# Editing a nanobody against UPF0248 protein H5T46_05130

Target, UPF0248 protein H5T46_05130: MIKSKNPRDIINEIKWRGLSLEDCEIVYLHRGAPGDRKVVRATEVEKIEGGFMLIGGTMIPFHRILEIRFKGETVFERRRA

Starting nanobody, numbered sequentially along the chain: QVQLQESGGGLVQPGGSLRLSCAASGSISGIDDIGWYRQVPGKERELVATIDSDGERVFADSARGRFTISRGNAKNTVYLQMNNLKPEDTAVYYCWSLISRGGMRNTWGQGTQVTVSS

Computed backbone of the complex, before any changes:
């Protein structure tokens, strides 16, 4: 079970525990995409730095992350205000 | 294409205040988030504050309660008001935007130096 509660710590926990990043999906806000969302596998995250993740050459802030799933189970979900 | 221009950096004494400005130009209707990151040499860039197109604000813990972020009346300028500055706030401050139109991309300003020293 993933114990971390925020996106940065969740992704880092998966890495340092030696779990599979292929089993981790990250859903982030992408205005203009279908449903205003994009889903990527954590393997697509090239780098994590200072409150953002690098995907495809673009720095995506962690506050854009709406949900993280690990092995199909939600481990992070952003409450809608 | 969006261009960001920072201003307002400088040298200030501890306990002082400074107001950074970021003027956005170009295709600004595509901006989803705009705000500020900072970088101390030898460390990662870190979030300071952002404001999104819905007006939702996000602050780093180090900024909460001391810094505010706001938009100008014309909505193409974003301000970072920094109060009660500490030596730890010394960094290069970058205006940053996230643009979703045409695919997700960042735009960064050139950076403005803030130095807090007695």
């Amino acid at each position: 079970m993933i114990k971390s509660k925020n996106p940065r710590d969740i992704i880092n926990e998966i890495k340092w525990r030696g779990l599979s990043l292929e089993d981790c999906e990250i859903v982030y806000l992408h205005r203009g995409a279908p449903g205003d969302r994009k889903v990527v596998r954590a393997t697509e995250v090239e780098k994590i730095e200072g409150g953002f993740m690098l995907i495809g050459g673009t720095m995506i802030p962690f506050h854009r992350i709406l949900e993280i799933r690990f092995k199909g189970e939600t481990v992070f979900e952003r409450r809608r205000a | 294409q969006v261009q960001l221009q920072e201003s307002g950096g400088g040298l200030v004494q501890p306990g002082g205040s400074l107001r950074l400005s970021c003027a956005a130009s170009g295709s600004i209707s595509g901006i989803d988030d705009i705000g500020w990151y900072r970088q101390v040499p030898g460390k990662e860039r870190e979030l300071v504050a952002t404001i999104d197109s819905d007006g939702e604000r996000v602050f780093a813990d180090s900024a909460r309660g001391r810094f505010t972020i706001s938009r100008g009346n014309a909505k193409n300028t974003v301000y970072l008001q920094m109060n009660n500055l500490k030596p730890e706030d010394t960094a290069v401050y970058y205006c940053w935007s996230l643009i979703s139109r045409g695919g997700m991309r960042n735009t960064w300003g050139q950076g403005t130096q803030v130095t807090v020293s007695s």

The structures here are computed, so read every effect on binding as a prediction rather than a measurement.

## Round 1: serine 100 to valine, methionine 104 to leucine

These two edits in the nanobody's CDR3 loop improve predicted binding, and both are carried forward. Val100 rests against target Arg31, as serine did. Leu104 keeps methionine's contacts with target His30 and Ile60 and its backbone hydrogen bond to target Thr58. It loses a backbone bond to that histidine but reaches target Tyr28. Branched, nonpolar side chains may fit this surface more snugly, although neither edit can be credited alone.

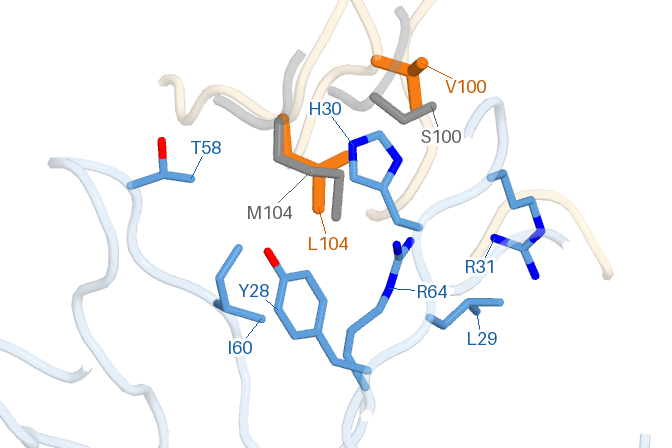
Methionine 104 to leucine and serine 100 to valine near target Tyr28, His30, Arg31, Thr58 and Ile60, with old side chains gray, new ones orange and target residues blue. Throughout, dashed lines are the polar contacts of just the one model drawn; the description keeps to bonds found in a majority of the models.

## Round 2: aspartate 33 to glutamate, leucine 98 to serine

This pair is inferior by the score and is set aside. In CDR1, Glu33 preserves aspartate's hydrogen bond to target His63 and salt bridge with target Arg64, while adding packing against the histidine. In CDR3, Ser98 replaces leucine's packing on that arginine with a hydrogen bond. The cost may lie nearby: the nanobody's Asp32 and Ser53 each lose a contact with target Arg31, and Asp32 also loses a backbone bond to target Arg64.

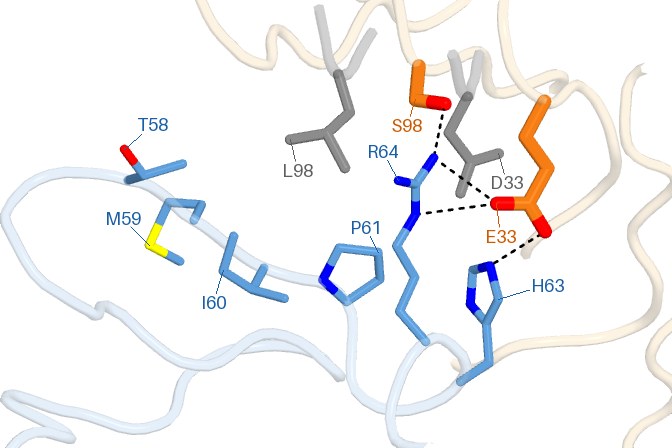
Aspartate 33 to glutamate and leucine 98 to serine beside target Pro61, His63 and Arg64.

## Round 3: aspartate 33 to glutamate, aspartate 52 to phenylalanine, leucine 98 to serine

The modelled interaction gets much stronger, and all three edits join the best design so far. Glu33 and Ser98 make the same contacts as in round 2, so the comparison isolates position 52, in CDR2. Aspartate there formed a salt bridge with target Arg31, whereas phenylalanine lies against target Leu29 and His63. Covering a leucine and a histidine ring with an aromatic side chain appears to be worth more than the charge pair, at least alongside Glu33 and Ser98.

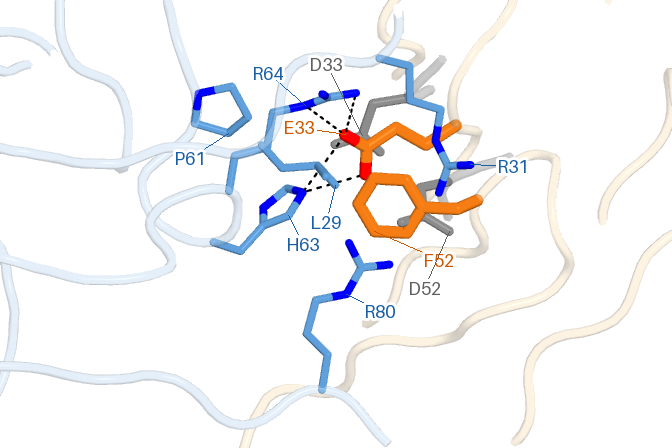
Aspartate 33 to glutamate and aspartate 52 to phenylalanine among target Leu29, Arg31, His63 and Arg64.

## Round 4: phenylalanine 52 to tyrosine, glutamate 56 to proline

Predicted binding is essentially unchanged, and neither CDR2 edit is kept. Tyr52 still meets target Leu29 but no longer packs against target His63. Pro56 gives up glutamate's salt bridge with target Arg80 and only grazes target Ala81. These lost contacts do not explain the even result, though a salt bridge to the end of the target's chain may simply contribute little.

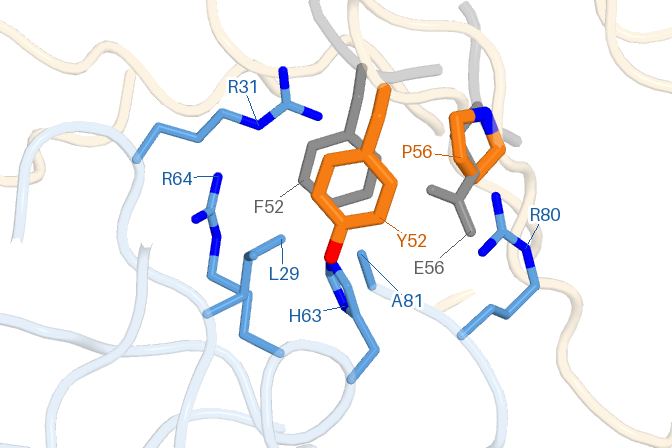
Phenylalanine 52 to tyrosine and glutamate 56 to proline near target Leu29, His63, Arg80 and Ala81.

## Round 5: aspartate 54 to tyrosine, glycine 103 to arginine

The result is a predicted gain, and both edits are adopted. In CDR2, Tyr54 trades aspartate's salt bridge with target Arg31 for faint contact with target Leu29 and Arg78. In CDR3, Arg103 only brushes target His30, as glycine did.

The benefit may therefore be indirect. The nanobody's Ser53 regains its hydrogen bond to target Arg31. Target His30 loses contact with Leu104 but gains packing from Val100 and a backbone hydrogen bond from Gly102, suggesting that CDR3 settles differently.

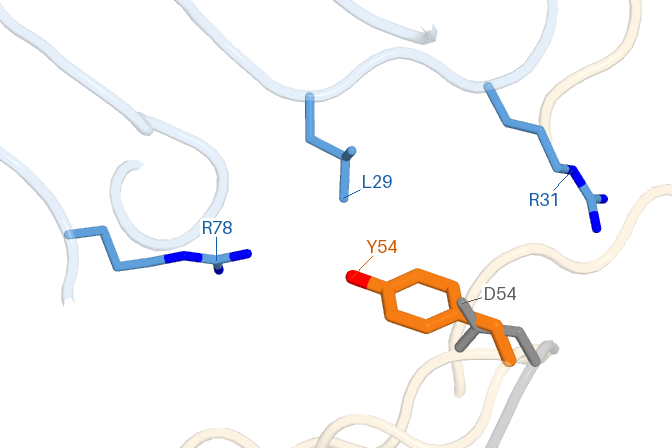
Aspartate 54 to tyrosine near target Leu29, Arg31 and Arg78.

## Round 6: serine 53 to asparagine, serine 98 to leucine

Together these edits reduce predicted binding, so both serines stay. Asn53, in CDR2, fails to keep serine's hydrogen bond to target Arg31. Leu98 packs against target Pro61 and Arg64 but cannot hydrogen-bond through its side chain, and the nanobody's Val100 and Gly102 let go of target His30. Small hydroxyl groups may suit the spaces beside these arginines, though the cost of each edit is unresolved.

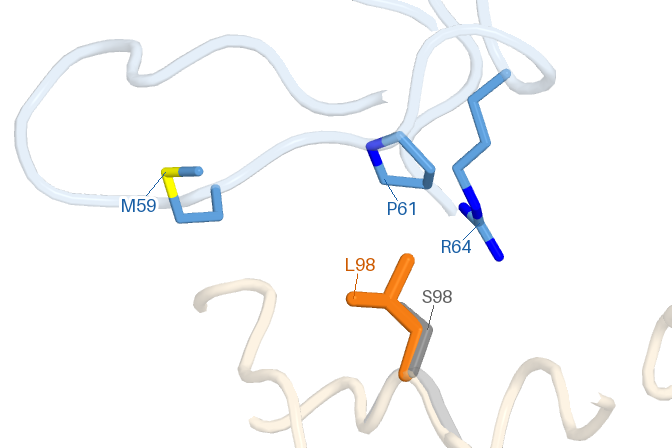
Serine 98 to leucine beside target Met59, Pro61 and Arg64.

## Round 7: tyrosine 54 to aspartate, arginine 57 to isoleucine

This CDR2 variant is about level with the best design so far, which stays in place. Asp54 restores its salt bridge with target Arg31 while the nanobody's Ser53 loses its bond to the same residue, perhaps an even exchange. Position 57 makes no stable contact as either arginine or isoleucine. Tyr54 thus seems dispensable, which hints that Arg103 mattered in round 5 without proving it.

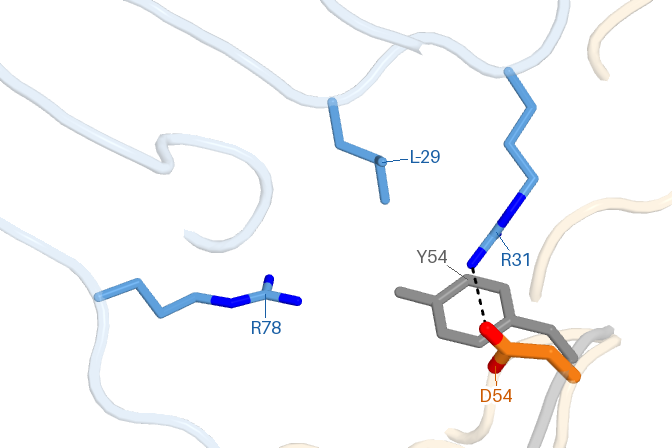
Tyrosine 54 to aspartate near target Leu29, Arg31 and Arg78.

## Round 8: serine 29 to tyrosine, aspartate 32 to glutamate

A large predicted loss follows, and these CDR1 edits are dropped. Position 29 has no lasting contact with the target before or after. Asp32, however, forms salt bridges with both target Arg31 and Arg64, and Glu32 retains only the second. The nanobody's Ser53 also loses its bond to target Arg31. One extra methylene group may misplace a charge that served two arginines, although the tyrosine could also disturb the loop.

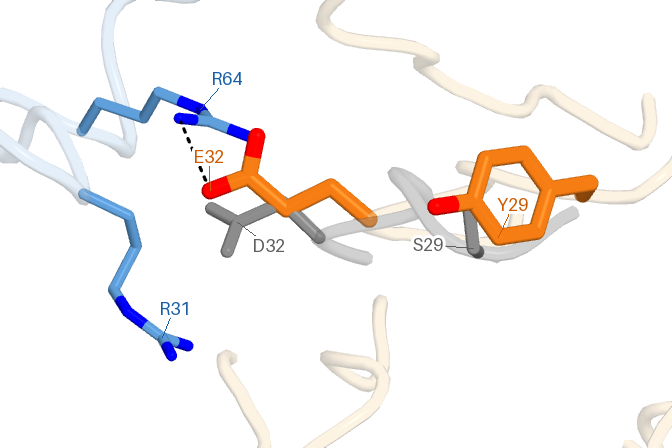
Aspartate 32 to glutamate and serine 29 to tyrosine, with target Arg31 and Arg64.

## Round 9: arginine 103 to glutamate, leucine 104 to arginine

The design is far inferior by the score and is discarded. Arg103 had only a light contact with target His30, while Leu104 sat against target Thr58, Ile60 and Arg64. The variant has no reliably modelled binding position, so its contacts cannot be read. Placing a positive charge on a partly nonpolar patch beside a target arginine is a plausible cause, but the charge reversal at 103 may contribute.

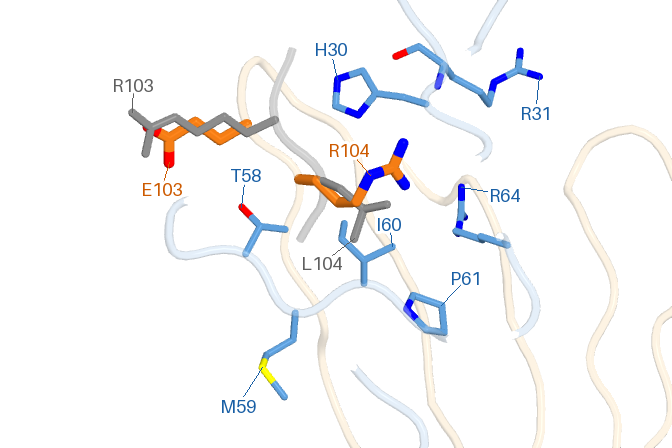
Leucine 104 to arginine and arginine 103 to glutamate, with target His30, Thr58, Ile60 and Arg64.

## Round 10: arginine 103 to tyrosine, asparagine 106 to glutamate

Predicted binding is sharply reduced, and neither CDR3 edit is retained. Tyr103 only skims target His30 and Thr58. Asn106 hydrogen-bonded to the backbone of target Met59, a residue that Glu106 hardly reaches. An amide can donate a hydrogen bond and a charged carboxylate cannot, which may explain the lost link. The nanobody's Val100 and Gly102 also part from target His30.

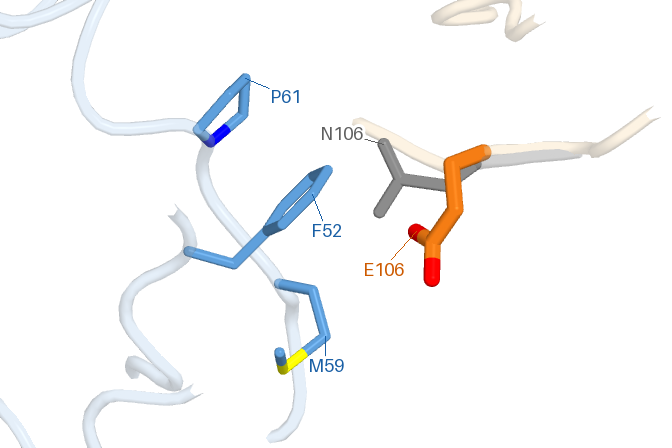
Asparagine 106 to glutamate near target Phe52, Met59 and Pro61.

## Round 11: threonine 50 to serine, glycine 102 to glutamine

With these edits the modelled interaction gets much weaker, so the best design so far stands. In CDR2, Ser50 lacks threonine's methyl group and loses most of its contact with target His63. In CDR3, Gln102 makes a backbone hydrogen bond to target Lys38 in place of glycine's bond to target His30. The loop may need glycine's flexibility to adopt its earlier shape, though either edit could account for the loss.

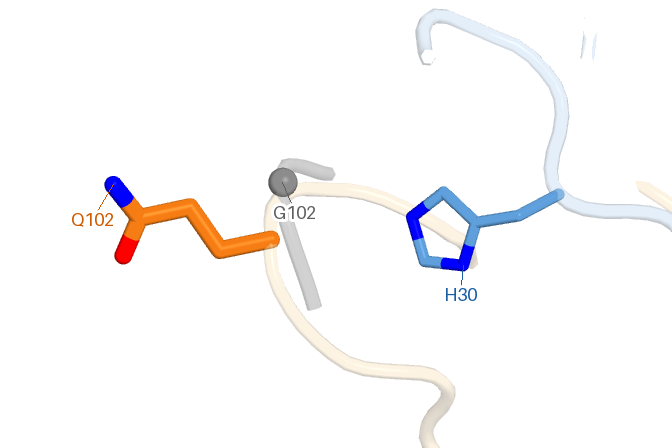
Glycine 102 to glutamine beside target His30.

## Round 12: aspartate 32 to glutamate, serine 53 to tyrosine

This combination brings a predicted loss and is not kept. Tyr53 maintains serine's hydrogen bond to target Arg31 and adds packing against it. Glu32 also touches that arginine, but again forms a salt bridge only with target Arg64. Elsewhere, the nanobody's Phe52, Val100 and Leu104 each lose a packing partner. The larger side chains seem to unsettle more than they add.

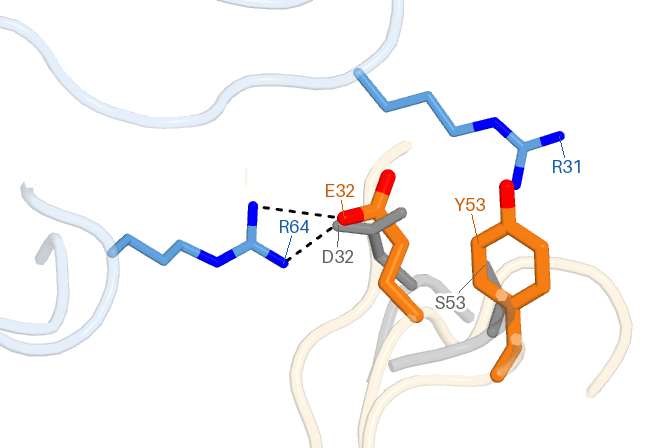
Aspartate 32 to glutamate and serine 53 to tyrosine beside target Arg31 and Arg64.

## Round 13: leucine 104 to tyrosine, asparagine 106 to glutamine

Predicted binding falls steeply, and both edits are rejected. Tyr104 looks well connected: it keeps leucine's packing, reaches target His30, and hydrogen-bonds to target Arg64 and the backbone of target Arg31. Yet Gln106 swaps the bond to the backbone of target Met59 for contact with target Phe52, and the nanobody's Val100 and Gly102 detach from target His30. Extra contacts at one position may not repay a displaced loop.

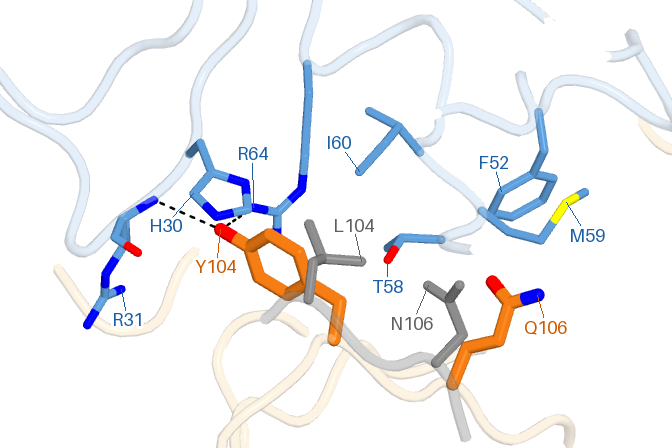
Leucine 104 to tyrosine and asparagine 106 to glutamine among target His30, Arg31, Phe52, Met59 and Arg64.

## Round 14: phenylalanine 52 to leucine, glycine 102 to leucine

By the score this variant is much inferior, and it goes no further. The nanobody's Phe52 lay against target Leu29, His63 and Arg64, whereas Leu52 makes only glancing contact with the first two. Leu102 loses glycine's backbone bond to target His30 and finds no stable replacement. Nonpolar character alone appears insufficient, perhaps because one site needs a broad ring and the other a flexible backbone.

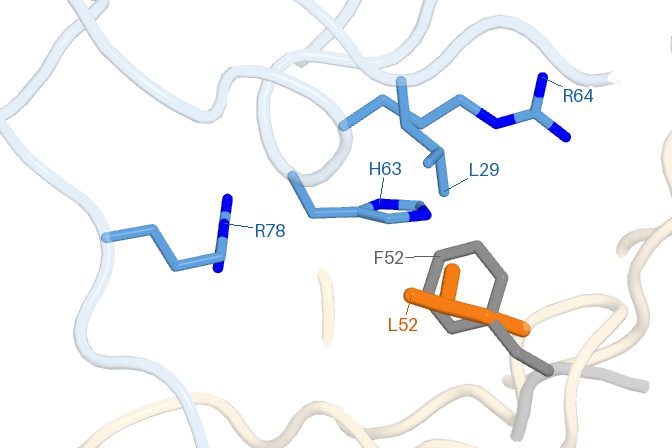
Phenylalanine 52 to leucine near target Leu29, His63 and Arg64.

## Round 15: phenylalanine 52 to tyrosine, valine 58 to aspartate

The predicted loss is large, and both CDR2 edits are left behind. Tyr52 again packs only against target Leu29. Val58 lightly touched target His63 and Arg78. Asp58 forms a salt bridge with that arginine, but the nanobody's Glu56 loses its own, so the bridge merely changes hands. Since Tyr52 was tolerated in round 4, suspicion falls on Asp58, although the surrounding sequence differs.

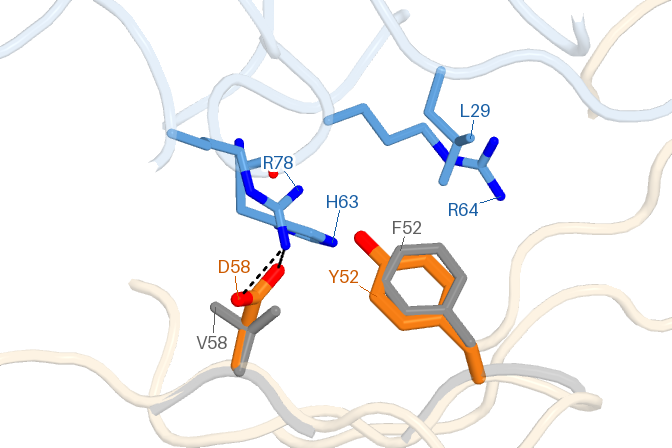
Phenylalanine 52 to tyrosine and valine 58 to aspartate near target Leu29, His63, Arg64 and Arg78.

## Round 16: isoleucine 31 to tryptophan, valine 58 to glutamate, arginine 103 to leucine

These edits, one in each CDR, greatly reduce predicted binding and are not adopted. The model cannot place the nanobody with confidence, so no new contacts explain the result. Ile31 had no consistent target contact, Val58 lay at the edge of target His63 and Arg78, and Arg103 grazed target His30. An acid at 58 again accompanies a loss, but a bulky tryptophan or the removal of Arg103 could also be responsible.

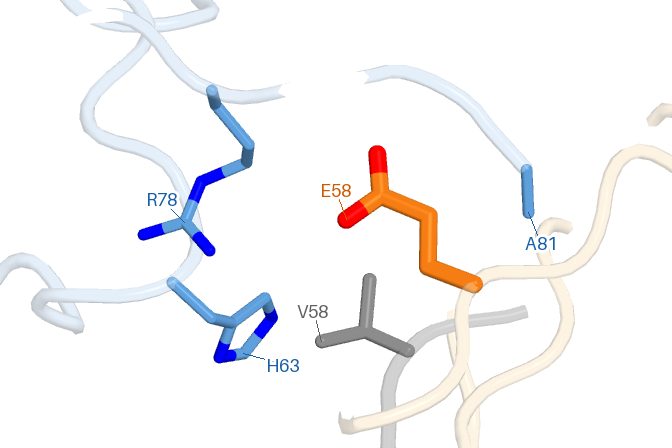
Valine 58 to glutamate, with target His63, Arg78 and Ala81.

## Round 17: aspartate 32 to glutamate, serine 98 to aspartate

The modelled interaction is far weaker, and neither edit is carried forward. Asp98 turns serine's hydrogen bond with target Arg64 into a salt bridge, while Glu32 now pairs only with target Arg31. The nanobody's Thr50 loses contact with target His63, and Ser53 with target Arg31. With Glu33 already engaging target Arg64, another acid may crowd the site. In all three pairings, Glu32 bridges just one arginine where aspartate bridged two.

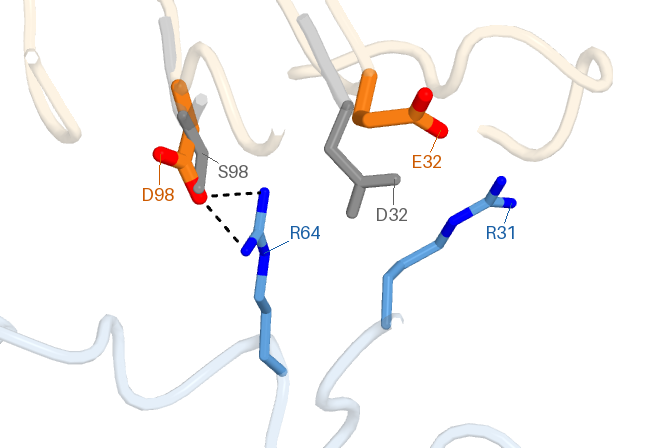
Aspartate 32 to glutamate and serine 98 to aspartate beside target Arg31 and Arg64.

## The resulting design

The best design overall comes from round 5 and carries Glu33, Phe52, Tyr54, Ser98, Val100, Arg103 and Leu104. It is far superior to the starting nanobody by the score, and its interface is predicted with confidence.

Final sequence: QVQLQESGGGLVQPGGSLRLSCAASGSISGIDEIGWYRQVPGKERELVATIFSYGERVFADSARGRFTISRGNAKNTVYLQMNNLKPEDTAVYYCWSSIVRGRLRNTWGQGTQVTVSS

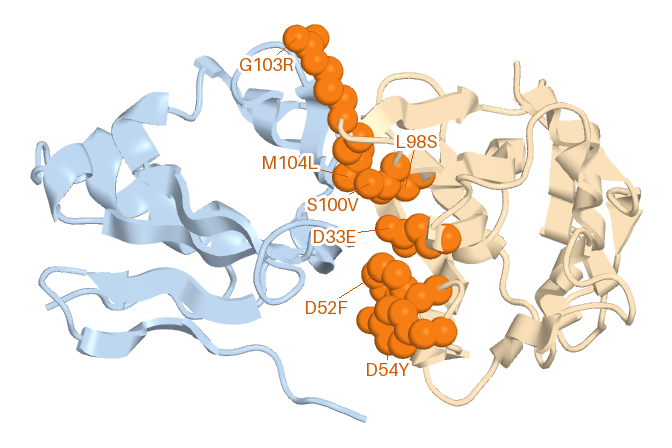
The whole final complex, with the target pale blue, the nanobody pale orange and side chains that differ from the start as orange spheres.

## What this target wants from a binder

Around target Arg31 and Arg64, the predictions favor precisely placed polar groups: a short acid at nanobody position 32 that reaches both, supported by Glu33, Ser53 and Ser98. Beside target Leu29 and His63 they favor an aromatic ring at position 52, the one edit whose benefit is isolated, with Thr50 also against the histidine.

In CDR3, the favored arrangement puts Val100 and a flexible Gly102 against target His30, nonpolar Leu104 on target Thr58 and Ile60, and the short amide of Asn106 at the backbone of target Met59. Arg103 is worth retaining despite its slight contact, since every variant replacing it shows a large predicted loss. The framework, never edited, adds a salt bridge from Glu44 to target Arg8 and aromatic packing from Tyr37 and Trp108 on target Phe52.

Positions 54, 56 and 57 appear more tolerant. The predictions disfavor glutamate at 32, acids at 58 or 98, replacement of Gly102, arginine or tyrosine at 104, and longer side chains at 106, though each was tried only alongside other edits. Above all, they favor preserving neighboring contacts over adding a salt bridge or a larger side chain that disrupts them.